The site on this target, a NADAR domain-containing protein, poses a problem of mixed chemistry. Lysines and an arginine line one helix, while nearby loops expose aromatic and aliphatic side chains among acidic ones. A binder has to cover the nonpolar surfaces and accommodate both kinds of charge.

Target: MRVNKDYVFFWGSEFSNWFPSEFQLEGKKFYNAEQYFMYKKAKFFNDEEMAMAILCTDDPKVAKKLGRKVKNFKDIAWSKVRKEYMKEACRAKFTQNLDLKEKLLSHKTQTFVEASPYDIIWGVGLSEDNPQINNKENWLGENLLGEILTELRDELSK

Starting minibinder, 94 residues: SREDKEAFLNRIFDRLVPLFKELVERGLITAEQLDRLIRAYQNGLPQYAIVMFALRRFRRIKDKNGDVEDLDDEFDELQDDYDDLEDDFREEAQ

Co-folded model of the target and the binder:
């Protein structure tokens, strides 16, 4: 994790959707944000069998692999709702785990940036050690996870 | 290993090129668009981000057009192969 006056660059830290974090949502227990996100994906596409399978794992890698098998997947339709569902997961994660909430709020002014060279949706497509990451004009990805964390930090600090 | 993962990524890209050539033949993308993709991969943009970009673009064309169903099995295999690589890197970062 690298922090300057403008940005918090993260990859694989407590801000990762794979970080162990128990929370309750929709009357169910979840063990990480990825599990909830993939559960909602299965429900959105009416794949009840896969939704149930996702609830039975606390391993985010397994949850993500199951989510890749969700039937009738349409990327355009998913693209319209996925930020909202991920934000629901992150809100529950950071409001129901006080140590994680304190970590999020300790960064009072910066924009959060997922410095993943592998992900152009949730991250920026650049690693934190790439100098181009310091200028937003060079980002290759949407940074949706960074946006969600920045929004939540601002909402929860009020 | 890093060398094995890079070689695996190169194989994914090499298999994507024929799929994109088929999209050009069907008029769904231009030959210039494919040429830019190949040059980007060869010449200096992050190769993982380029493969992810290409996979997402193919998916969107498939969702919008439906007349590429005969390419679905190969595409789905390539998408799964890339996602396995990303998952391995993400697990290592934990």

Every structure and binding effect here is a prediction, and none of these binders has been made or assayed. Mutations are always in the binder, and each mutant is compared with its parent, the best design so far.

## Mutant 1

Methionine 52, in helix 3, goes to alanine. The methionine lies against target Asp119, Ile120 and Ile121. The mutation is predicted to be beneficial, and this mutant becomes the parent. Ala52 touches only Ile120, so a small side chain may let the helix sit more comfortably against this loop.

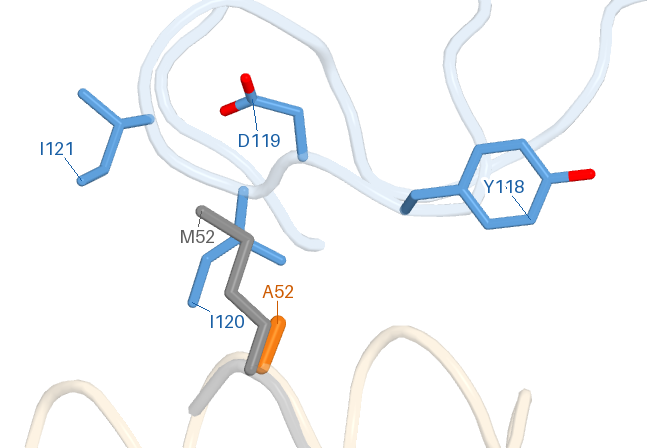
Methionine 52 to alanine beside target Asp119, Ile120 and Ile121, with the old side chain gray, the new one orange and the target blue. Dashes in these pictures mark polar contacts in a single prediction; a bond that most other predictions lack is treated as absent in the text.

## Mutant 2

Alanine 49 goes to asparagine, phenylalanine 53 to arginine and glutamate 86 to alanine. The old residues respectively touch target Leu140, touch Ile120 and form a salt bridge with Lys64. The result is a large predicted loss, and the parent stays. Asn49 and Arg53 hydrogen-bond to the Leu140 backbone, but Ala86 cannot pair with Lys64. That loss, or polar groups on a nonpolar patch, could be responsible.

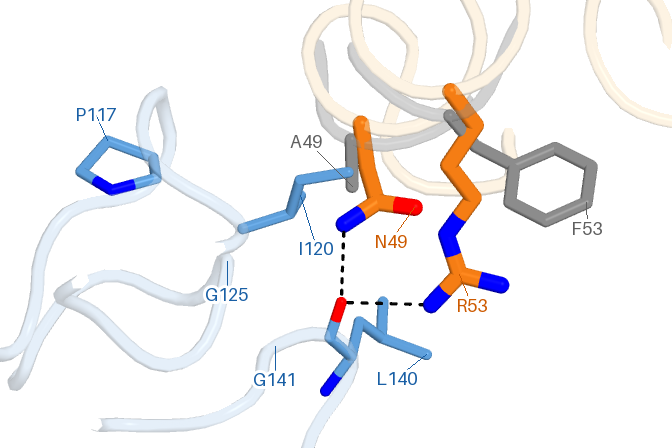
Alanine 49 to asparagine and phenylalanine 53 to arginine, near target Ile120 and Leu140.

## Mutant 3

Alanine 52 goes to glutamate, tyrosine 82 to isoleucine and alanine 93 to leucine. The alanines rest on target Ile120 and Trp11, and the tyrosine hydrogen-bonds to the backbone of target Tyr118. This mutant ranks far lower and is dropped. Leu93 still meets Trp11, but Ile82 has no lasting contact and Glu52 puts a charge against Ile120. Either may be costly.

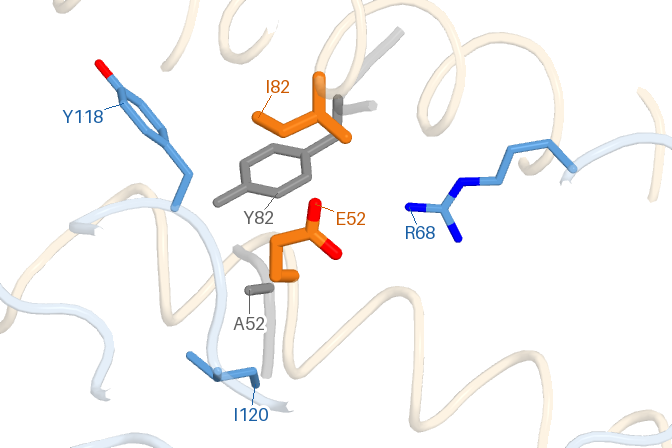
Alanine 52 to glutamate and tyrosine 82 to isoleucine, with target Arg68, Tyr118 and Ile120.

## Mutant 4

Phenylalanine 53 goes to methionine, leucine 85 to isoleucine and phenylalanine 89 to alanine. Phe53 touches target Ile120 and Phe89 touches Tyr118, while Leu85 has no consistent partner. A predicted gain makes this the new parent. Met53 spans Ile120 and Leu140, and both Ile85 and Ala89 meet Tyr118. The nonpolar fit probably improves, though no single mutation can be credited.

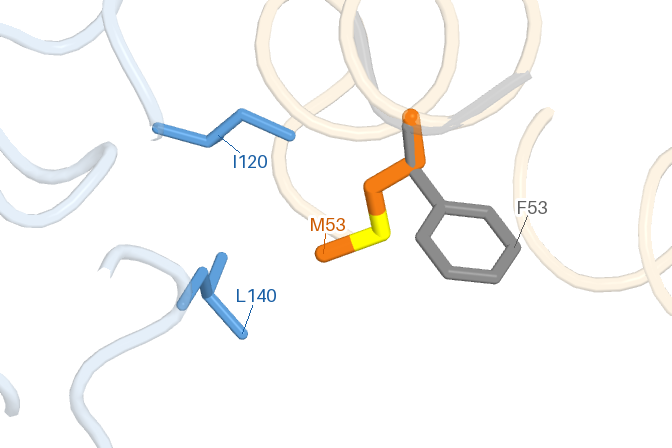
Phenylalanine 53 to methionine, with target Ile120 and Leu140.

## Mutant 5

Lysine 5 goes to valine, tyrosine 48 to isoleucine and arginine 56 to glutamate. Lys5 grazes target Tyr118, Tyr48 leans on it, and Arg56 pairs with target Glu142 close to Arg82. The set is predicted to be strongly deleterious and is not kept. Val5 and Ile48 reach target Pro117, but Glu56 sits near the like-charged Asp75, and Met53 leaves Ile120 and Leu140. Repulsion and disturbed packing are both plausible causes.

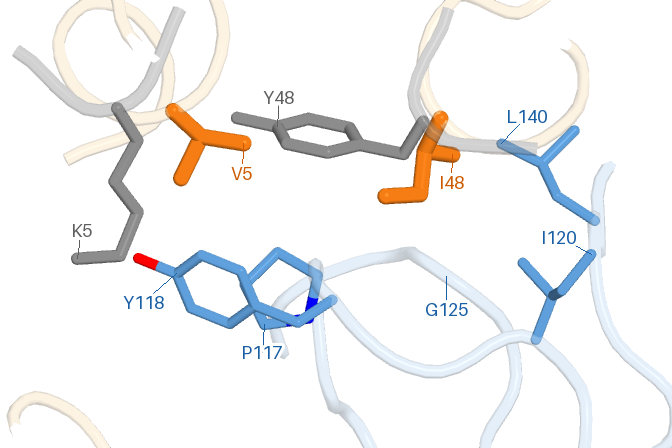
Tyrosine 48 to isoleucine and lysine 5 to valine near target Pro117 and Tyr118, with the old binder overlaid on the new pose.

## Mutant 6

Lysine 5, in helix 1 and only brushing target Tyr118, goes to arginine. The swap is predicted to be neutral, so the parent stands. Arg5 keeps the charge and is just as peripheral, which likely explains the indifference.

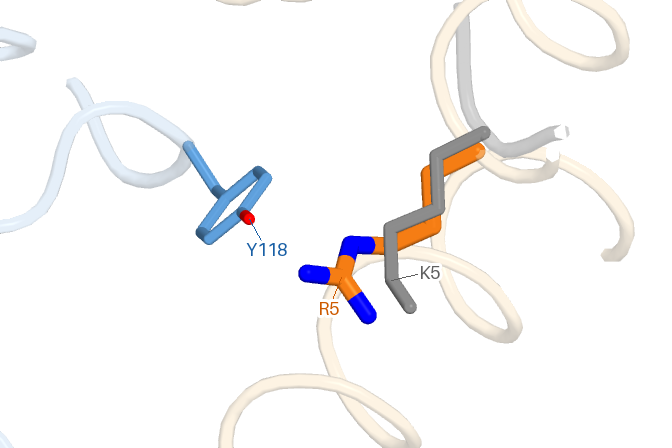
Lysine 5 to arginine, with target Tyr118.

## Mutant 7

Proline 46, a loop residue resting on target Leu126 and Leu140, goes to glycine. The mutant ranks about level with the parent and is not adopted. Gly46 hardly reaches Leu140, suggesting that the proline's packing contributes little.

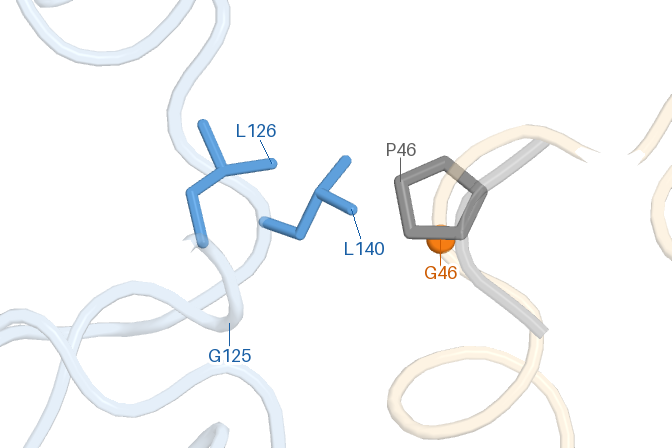
Proline 46 to glycine, near target Leu126 and Leu140.

## Mutant 8

Arginine 90, in helix 4, goes to asparagine. The arginine lies on target Trp11 and Trp18 and pairs with Glu114. Predicted binding is essentially unchanged, and Arg90 stays. Asn90 hydrogen-bonds to Trp11 and still touches Trp18, so the salt bridge appears dispensable.

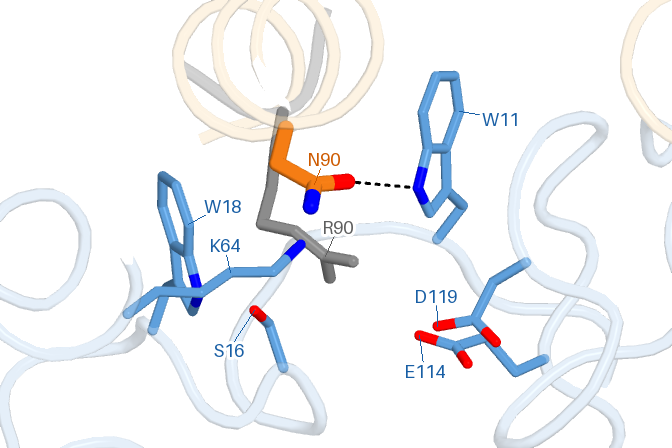
Arginine 90 to asparagine, with target Trp11, Trp18 and Glu114.

## Mutant 9

Aspartate 87 goes to glutamine. The aspartate touches target Trp18 and forms a salt bridge with Lys64. A predicted loss follows, and the parent is retained. Gln87 touches Trp18 and Lys61 but loses that bridge, and binder Asp88 loses its own to Lys61. Negative charge seems to matter beside these lysines.

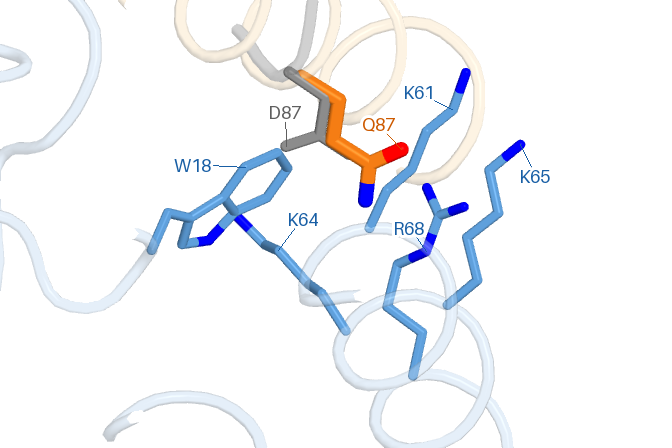
Aspartate 87 to glutamine, with target Trp18, Lys61 and Lys64.

## Mutant 10

Proline 46 goes to glutamate, arginine 60 to lysine and glutamate 91 to glutamine. Pro46 contacts target Leu126 and Leu140, Arg60 binds Asp75 and Ser79, and Glu91 pairs with Lys61. Together they are predicted to be neutral and are not carried forward. Glu46 adds a hydrogen bond to target Asn130, Gln91 hydrogen-bonds to Lys61, and Lys60 scarcely meets Asp75. New salt bridges from binder Asp84 and Asp87 to target Arg68 may offset those lost.

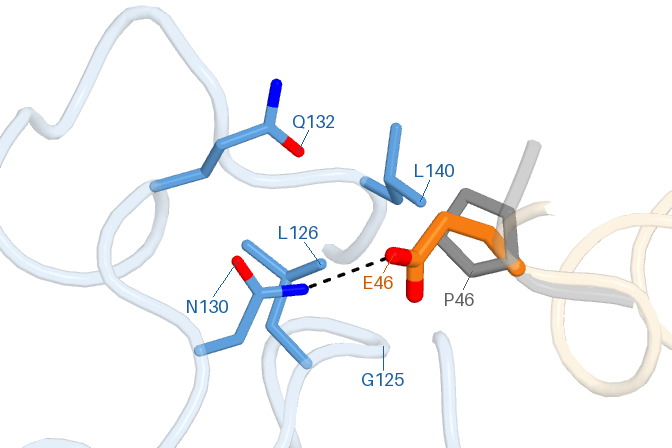
Proline 46 to glutamate, near target Leu126, Asn130 and Leu140.

## Mutant 11

Aspartate 76 goes to glutamate, aspartate 84 to valine and glutamate 86 to tryptophan. Asp76 makes a backbone hydrogen bond with target Arg68, while Asp84 and Glu86 pair with target Lys65 and Lys64. The mutant ranks far below the parent and is discarded. Trp86 spreads over target Trp18, Lys64, Tyr118 and Asp119, but Glu76 and Val84 have no stable partners. The extra packing probably cannot replace acids facing the basic helix.

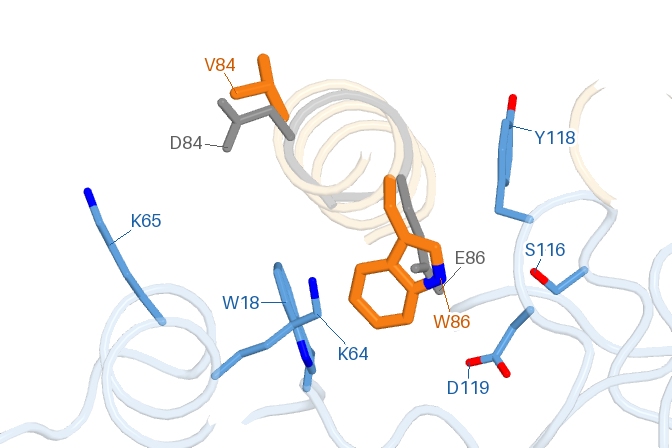
Glutamate 86 to tryptophan and aspartate 84 to valine, with target Trp18, Lys64, Lys65 and Tyr118.

## Mutant 12

Tyrosine 48 goes to glutamate, arginine 56 to glutamine and arginine 90 to tyrosine. Tyr48 touches target Tyr118, Arg56 pairs with Glu142 near Arg82, and Arg90 contacts Trp11, Trp18 and Glu114. The combination is predicted to be beneficial and becomes the parent. Glu48 still meets Tyr118, and Gln56 removes a positive charge near target Arg82. Tyr90 covers Trp11, Gly12 and Trp18 and hydrogen-bonds to Ser16. Aromatic packing and reduced repulsion may both help, but their shares are unresolved.

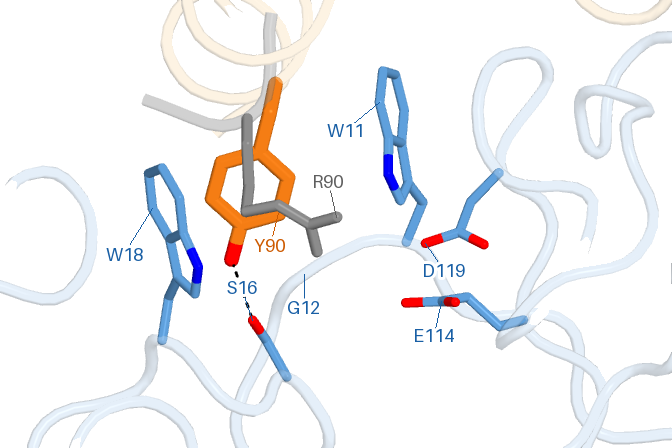
Arginine 90 to tyrosine, with target Trp11, Gly12, Ser16 and Trp18.

## Mutant 13

Arginine 60 goes to methionine, tyrosine 82 to histidine and glutamine 94 to aspartate. Arg60 pairs with target Asp75, Tyr82 hydrogen-bonds to the Tyr118 backbone, and Gln94 to the backbone of Trp11 and Ser13. The predicted loss is large, leaving the parent in place. His82 still touches Tyr118, but Met60 and Asp94 only skim the target. All these polar links disappear, a likely cause.

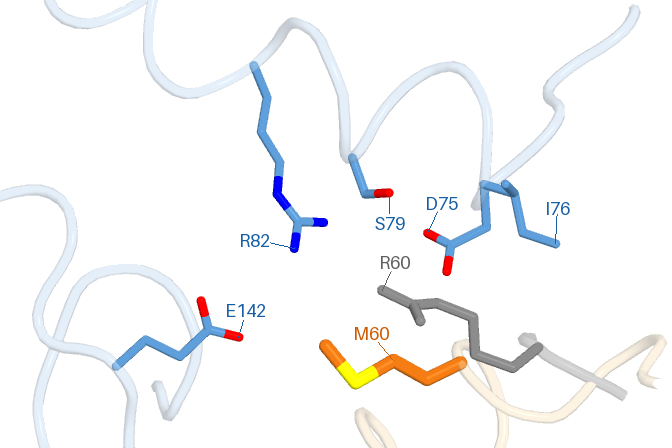
Arginine 60 to methionine, near target Asp75, Ile76 and Arg82.

## Mutant 14

Arginine 60 goes to methionine, tyrosine 82 to tryptophan and glutamine 94 to arginine. The old residues again hold target Asp75 and the backbone at Tyr118, Trp11 and Ser13. This set is predicted to be strongly deleterious and is set aside. Met60 makes little contact, Arg94 shifts to the Trp18 backbone, and Trp82 touches Tyr118 without the hydrogen bond. Every replacement of Tyr82 loses that bond and comes with a large predicted loss, which implicates the hydroxyl, although other mutations always accompany it.

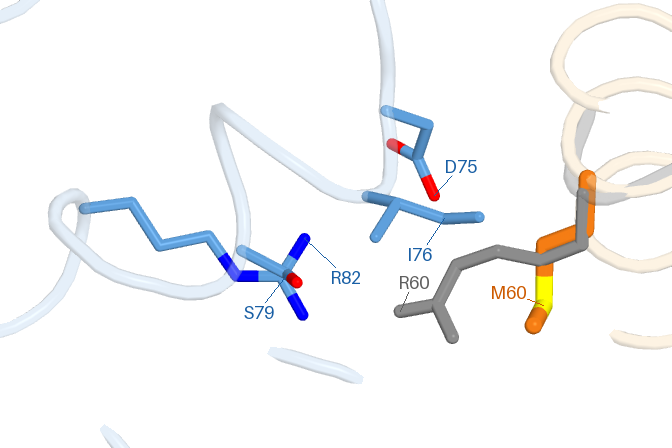
Arginine 60 to methionine, with target Asp75, Ile76 and Ser79.

## Mutant 15

Aspartate 87, still against target Trp18 and paired with Lys64, goes to isoleucine. The mutant ranks far lower, and the parent remains. Ile87 touches Trp18 and Lys61, but the Lys64 salt bridges from both position 87 and binder Asp83 vanish. As with glutamine, packing apparently cannot substitute for the charge.

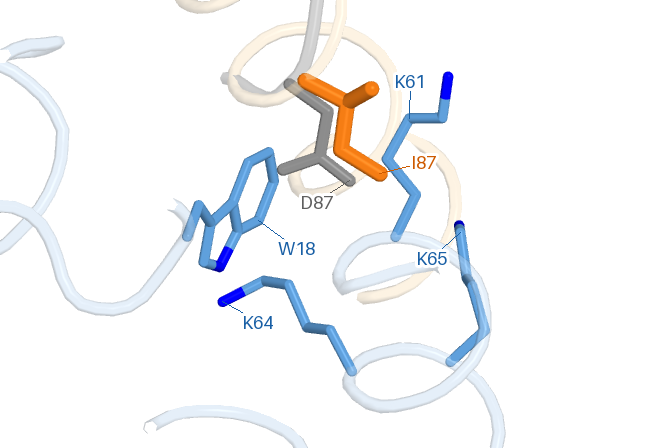
Aspartate 87 to isoleucine, with target Trp18, Lys61 and Lys64.

## What the target wants

The best design is mutant 12, which also carries the mutations of mutants 1 and 4. It ranks far higher than the start, and its interface is predicted with confidence.

Final binder: SREDKEAFLNRIFDRLVPLFKELVERGLITAEQLDRLIRAYQNGLPQEAIVAMALQRFRRIKDKNGDVEDLDDEFDELQDDYDDIEDDAYEEAQ

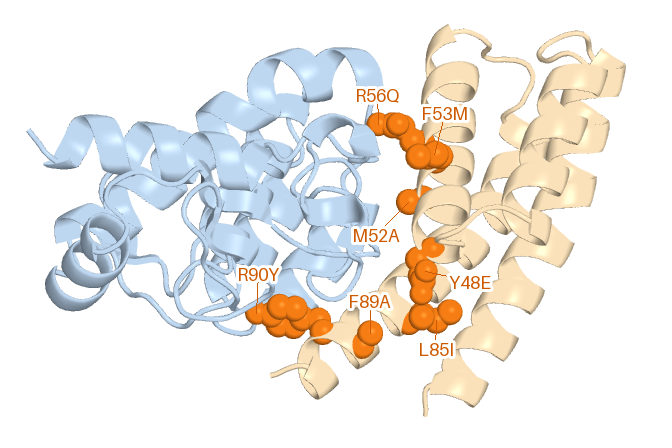
The final complex, with the target pale blue, the binder pale orange and side chains that differ from the start as orange spheres.

The predictions favor an acidic face on binder helix 4, where Asp83, Asp84, Glu86, Asp87, Asp88 and Glu91 meet target Lys61, Lys64, Lys65 and Arg68. Asp87 has the clearest support from single mutations.

Against target Ile120 and Leu140, they favor small Ala52 and, less certainly, flexible, nonpolar Met53. Around target Tyr118, the best design uses Ile85, Ala89 and the hydrogen bond from Tyr82. Tyr90 at the target's tryptophans and uncharged Gln56 are favored as part of a group. Binder Arg60 and Gln94 supply polar links, though lysine at 60 is tolerated in one combination, and positions 5 and 46 appear permissive.

The predictions argue against removing the charge at 87. More tentatively, they disfavor replacing Tyr82 or Glu86, putting charges at 52 or 53, and placing an acid at 56 near target Asp75.